Mutating a minibinder against a Pediococcus bacteriocin immunity protein

The target was a bacteriocin immunity protein from Pediococcus, a kind of protein that shields a bacterium from its own antimicrobial peptide. The site spanned neighbouring helices and their connecting loop.

Target sequence: MKKADLINAIDETYKDEEVKKNPDIREFLLKFAQQLSEGRDVGLISVKLSNAITDYSLKNDFIIPKALSDLYAIAAKNAEKYRGIMSTNIWL

Starting binder, 88 residues: VSERIKRLLREAGISEREFRRRMRELAREALEEALADAEDLGVLDDPDAFSRLLKRRAALRVLAYISELRERAERRRRRRRRRRRGSA

The predicted pose of the binder on its target:
Amino acid sequence: MKKADLINAIDETYKDEEVKKNPDIREFLLKFAQQLSEGRDVGLISVKLSNAITDYSLKNDFIIPKALSDLYAIAAKNAEKYRGIMSTNIWL
Amino acid sequence: VSERIKRLLREAGISEREFRRRMRELAREALEEALADAEDLGVLDDPDAFSRLLKRRAALRVLAYISELRERAERRRRRRRRRRRGSA
Repeated sequence: MKKADLINAIDETYKDEEVKKNPDIREFLLKFAQQLSEGRDVGLISVKLSNAITDYSLKNDFIIPKALSDLYAIAAKNAEKYRGIMSTNIWL
Repeated sequence: VSERIKRLLREAGISEREFRRRMRELAREALEEALADAEDLGVLDDPDAFSRLLKRRAALRVLAYISELRERAERRRRRRRRRRRGSA
């Protein structure tokens, strides 16, 4: 997944009406979008984003905005591709 | 089971027994997938890598199920509003 595609997915999630009402979700989405804009690796950010969504989900009984769960599916898939591409078995 | 989940189950029309059955099923499926992933990646003997694979597979399956329940609850709520409006 290209950097622009992940930034767009984060931006669409950020615009969701349920997400707008949730400062904790908003905060980590902005953080990761900023890190992508600063040139951080897309694969690494995908791993970190997927972990942040999982951690948030656990704290909220997996009752989260659908937009965030959709973003998780994207981030988790890209995180698996990142690990496979590296072939150095960098497991986070 | 948390009160948030109990409320969701009532709104979706799902018993706690059915919820627990489905959760056990999702856990089994996530475990099977994580084992397959770990074998393909050559990390069967790496507990930290396996734990991460299992966590992700379980999270994907649980999130999909909870989203389905939320949609089901919303459909049921909308049907109740339509019936009230139609009888008024």

Binder helix 3 lay across target F62, I64 and Y72 and reached the charged target residues E80 and R83, while helix 1 met target N60, D61 and I63. All structures and binding outcomes here were computational estimates, and none was measured. Each step mutated the parent sequence, meaning the best design so far. Residues are the binder's unless marked as the target's.

1. The first step combined L41->V, R52->V and R70->G. L41 had no steady contact, and R52 lay against target W91, near target R83. R70 formed a salt bridge with target E18, touched target I63 and hydrogen-bonded to the target I64 backbone. As I read it, the prediction was a large loss for binding. No reliable pose emerged, perhaps because glycine removed R70's contacts and loosened the helix.

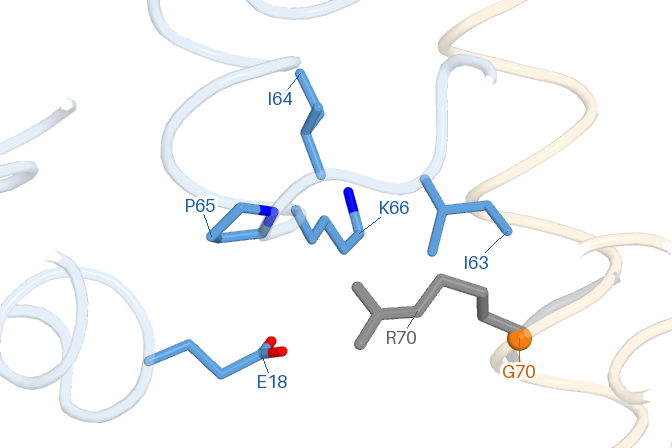
R70->G overlaid on the parent pose near target E18, I63 and I64, with the old side chain gray, the new residue orange and target residues blue. Throughout, dashed lines are the polar contacts of just the one model drawn; the description keeps to bonds found in a majority of the models.

2. R52->G and S67->E replaced the arginine beside target W91 and a serine grazing target S69. The mutant was classed as neutral for predicted affinity. L53 gained contacts with target E80 and W91, possibly offsetting those lost between R56 and target S50 and between L63 and target Y72. Neither mutation was kept.

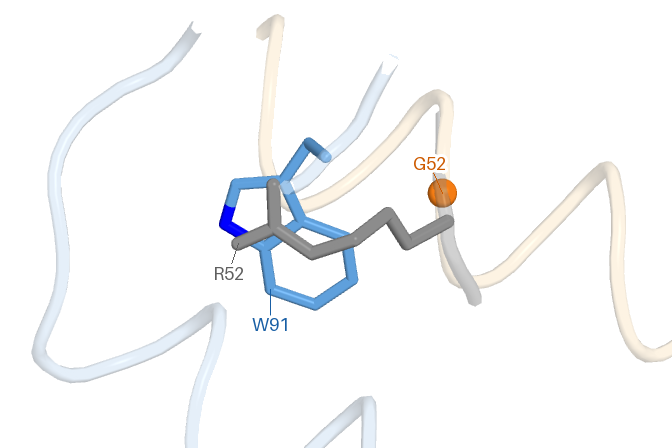
R52->G near target W91, with the old binder overlaid on the new pose.

3. R4->I accompanied R52->A. R4 had hydrogen-bonded to target N60, both side chain and backbone, and rested on target I63. In terms of predicted binding, the pair fell far behind the parent sequence. The binder could not be placed confidently, plausibly because isoleucine cannot supply those hydrogen bonds.

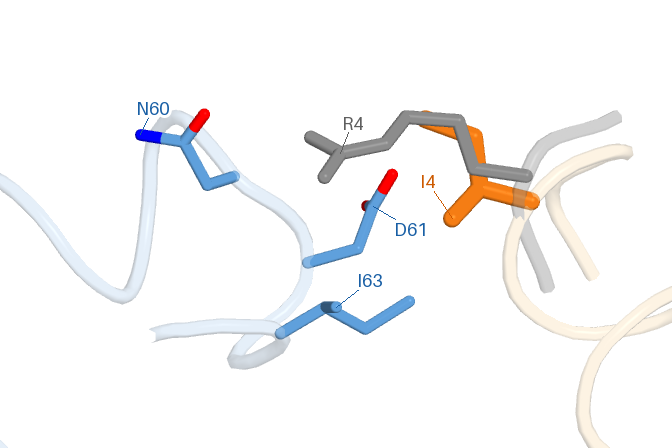
R4->I near target N60, D61 and I63.

4. R52->E and R56->K changed two arginines near the like-charged target R83. R56 had also paired with target E80 and hydrogen-bonded to target S50 and Y72. To my eye, this was a non-event for modelled binding. E52 only brushed target R83, while K56 bonded to target S50 and N51 but lost the salt bridge, so gains and losses may have cancelled. The parent sequence stayed.

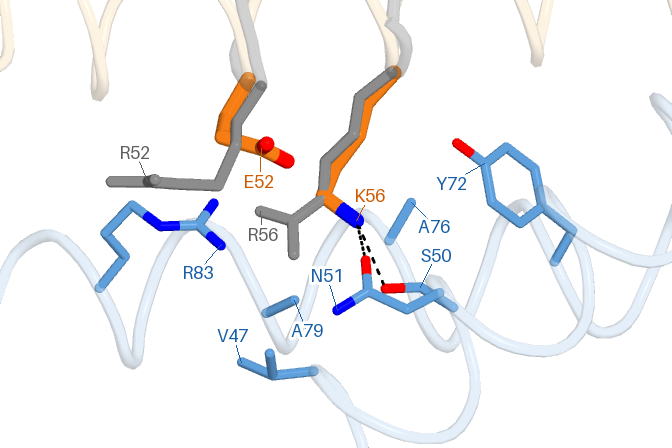
R56->K and R52->E near target S50, N51, Y72 and R83.

5. R52->N, L63->D and E71->A came together. L63 had nestled among target F62, I64, S69 and Y72, whereas E71 scarcely reached target K66. The computed classification was strongly affinity-reducing, with no dependable pose. The likeliest cause was the cost of burying a carboxylate in a largely nonpolar pocket.

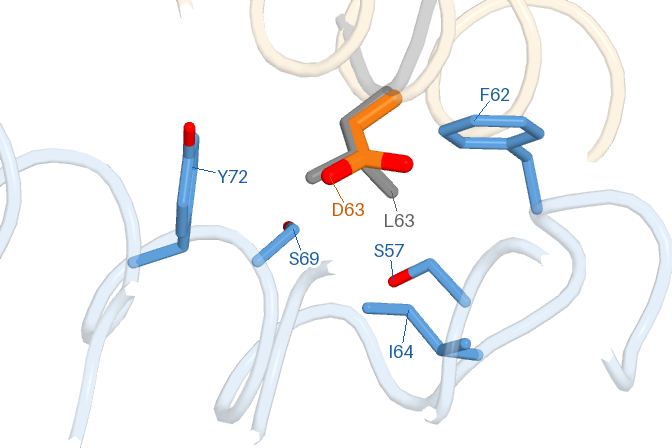
L63->D overlaid on the parent pose among target F62, I64, S69 and Y72.

6. L60->R and I66->M replaced a leucine on target Y72 and A73 and an isoleucine on target F62 and I63. For expected binding, this was a setback from the parent sequence. M66 kept its partners, but R60 lost target A73, and contacts made by I5 and R56 also slipped. Arginine probably suited this nonpolar patch poorly.

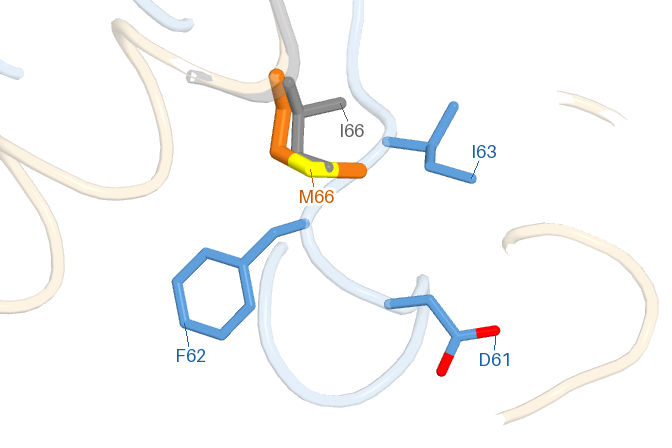
I66->M near target D61, F62 and I63.

7. K55->N, L60->P and L63->H altered the contact with target T54 and both leucines on target Y72. I saw the result as a heavy predicted loss. No trustworthy pose remained. Proline may have disrupted helix 3, and histidine may have been too polar for the pocket, but their effects were not separated.

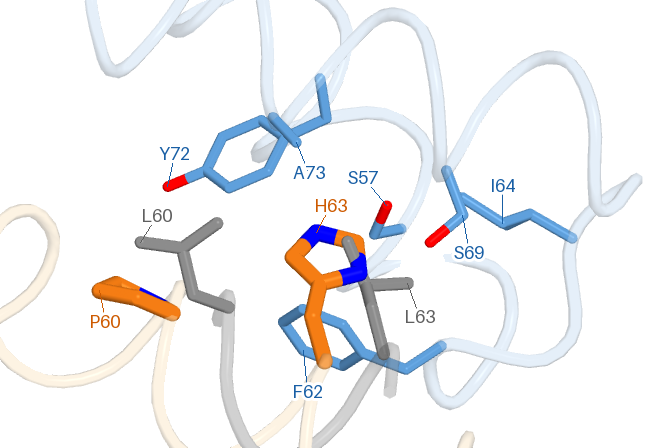
L63->H and L60->P near target F62, I64, Y72 and A73.

8. L63->F and R70->L changed the pocket leucine and the arginine linked to target E18, I63 and I64. This mutant was predicted to be affinity-reducing. F63 kept the pocket contacts and added target S57, but L70 merely skimmed target I63, and R56 lost target S50. The missing polar bonds may have outweighed any extra packing.

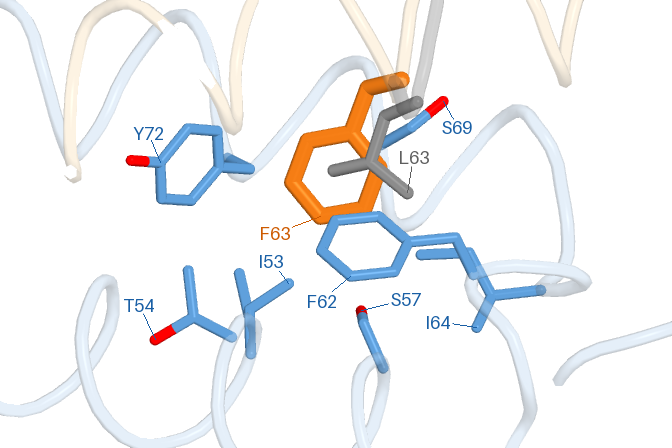
L63->F among target S57, F62, I64, S69 and Y72.

9. R4->Y and R52->D replaced the arginines on target N60 and W91, respectively. In modelled binding, they were a long way behind the parent sequence, leaving no convincing pose. Since position 52 had accepted an acid in step 4, losing R4 seemed the likelier cause.

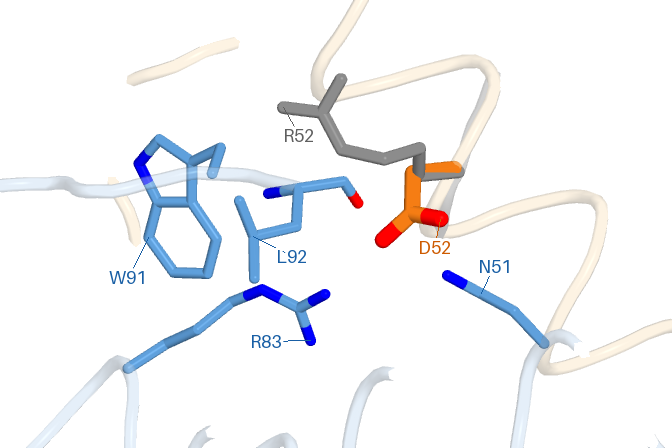
R52->D overlaid on the parent pose near target N51, R83 and W91.

10. L53->H and R70->G changed a leucine grazing target E80 and the arginine bonded to the target I64 backbone. In my reading, predicted binding suffered greatly. The binder's placement became uncertain, as in step 1, casting suspicion on the shared glycine without isolating it.

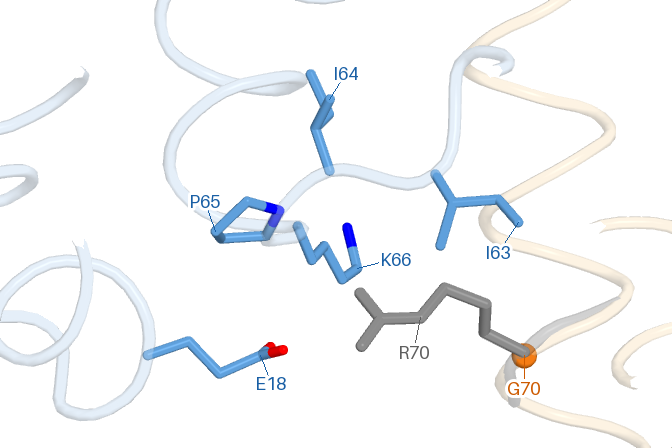
R70->G overlaid on the parent pose near target E18, I63 and I64.

11. L63->T and R70->N shortened two side chains that contacted target I64. The prediction classed the mutant as sharply affinity-reducing and gave no secure pose. Threonine probably underfilled the pocket, and asparagine may have been too short to reach the target backbone.

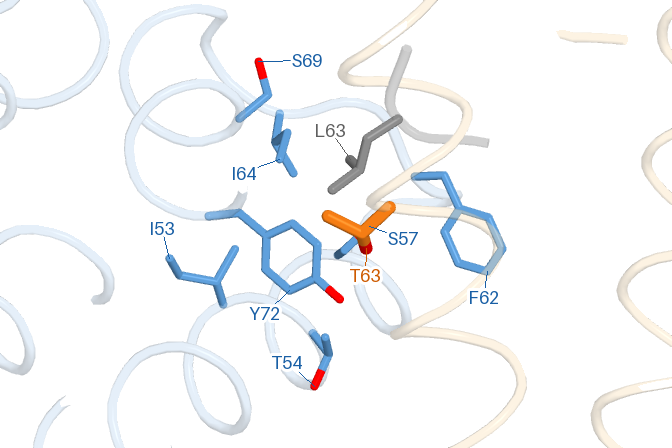
L63->T among target F62, I64, S69 and Y72.

12. R4->D, L41->F and L53->V changed the arginine on target N60 and two leucines with little or no target contact. Expected binding dropped far below that of the parent sequence. No pose was reliable, but aspartate could have forfeited R4's hydrogen bonds while repelling target D61.

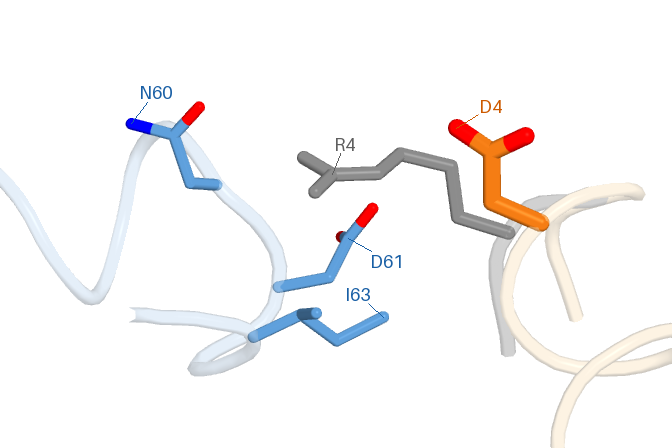
R4->D overlaid on the parent pose near target N60, D61 and I63.

13. I5->K and R56->M were made with the starting design still as parent. I5 had touched target D61 and I63, and R56 had paired with target E80 close to target R83. The way I saw it, this was a predicted gain, and both mutations were carried forward. The pose shifted: M56 settled on target A76 and E80, L53 met target E80, and R4 bonded to the backbone of target I63, a residue K5 hardly reached. Trading charge repulsion for nonpolar packing probably helped.

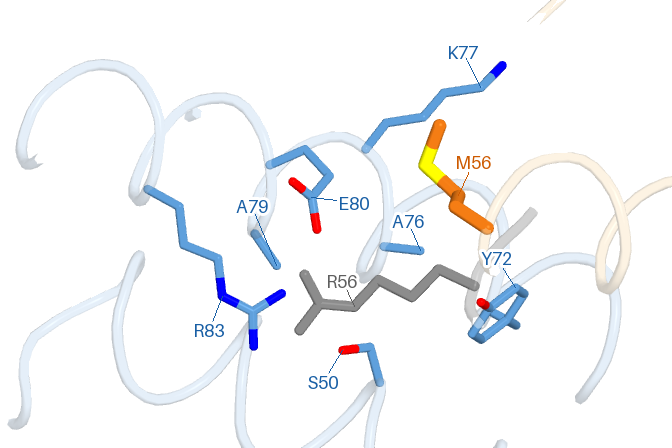
R56->M near target A76, E80 and R83.

14. S2->T and L60->Q changed a serine hydrogen-bonded to target D61 and the leucine on target Y72 and A73. The mutant's computed class was strongly affinity-reducing. T2 had no steady contact and Q60 only grazed target Y72. The binder moved, gaining target S50, T54 and L58 while helix 1 lost contacts with target N60 and I63. As in step 6, a polar residue at position 60 seemed a poor fit.

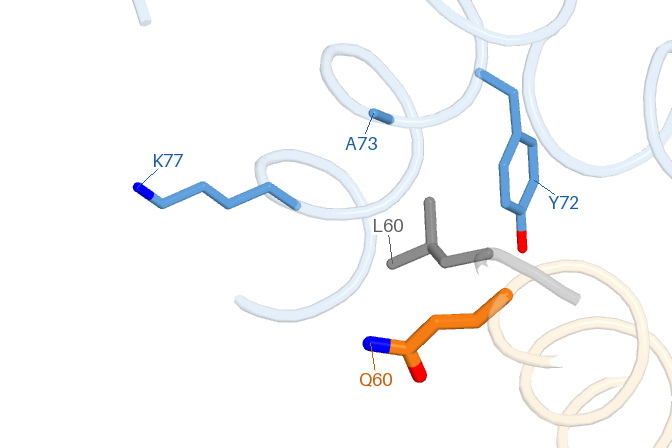
L60->Q near target Y72, A73 and K77.

15. R52->E, A59->M and I66->M followed. R52 had rested against target R83, A59 against target Y72, and I66 against target F62 and I63. In terms of predicted binding, the trio improved on the parent sequence and was kept. E52 formed a salt bridge with target R83, M59 spread across target T54, F62 and Y72, and M66 retained the same partners. Charge pairing and fuller packing were both plausible contributors. R52->E had made no such bridge in step 4, so its value may have depended on its surroundings.

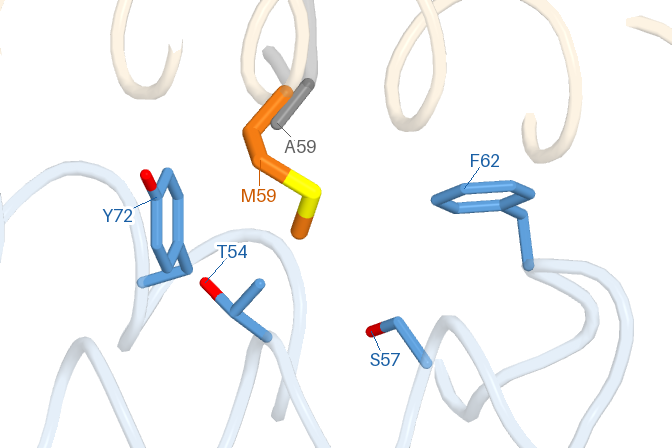
A59->M near target T54, F62 and Y72.

16. K5->I and R70->Q replaced the lysine brushing target I63 and the arginine bonded to target E18 and I64. I read the outcome as a gain for modelled binding, and both were kept. I5 again touched target D61, and R4 regained the target N60 backbone. Q70 gave up the salt bridge but leaned on target I63 and preserved the hydrogen bond to target I64, suggesting that this backbone bond mattered more than the charge.

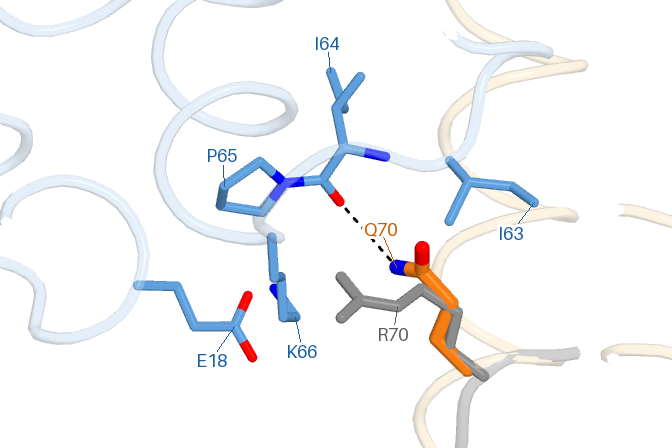
R70->Q near target E18, I63 and I64.

The best design came from step 16 and differed from the start by R52->E, R56->M, A59->M, I66->M and R70->Q. It was predicted to bind far better than the start, with a confidently modelled interface.

Final sequence: VSERIKRLLREAGISEREFRRRMRELAREALEEALADAEDLGVLDDPDAFSELLKMRAMLRVLAYMSELQERAERRRRRRRRRRRGSA

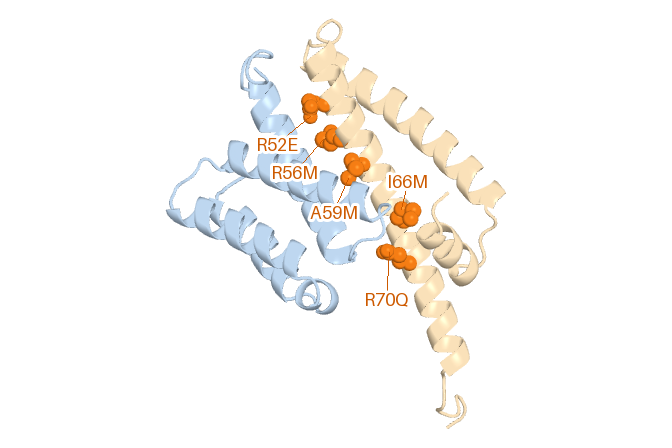
The final complex, with the target pale blue, the binder pale orange and side chains that differ from the start as orange spheres.

The predictions favored a nonpolar face on helix 3: L63 in the pocket formed by target F62, I64, S69 and Y72, L60 on target Y72 and A73, and M59, V62 and M66 around target F62. Near target E80 and R83, they favored an uncharged M56 with an acidic E52. Around the target loop, they favored side chains long enough to donate hydrogen bonds, with R4 reaching target N60 and Q70 reaching the target I64 backbone. Because mutations always came in groups, these individual preferences remained inferences. The choices to avoid appeared to be polar or charged residues at positions 60 and 63, proline within helix 3, replacement of R4, and short or nonpolar residues at position 70.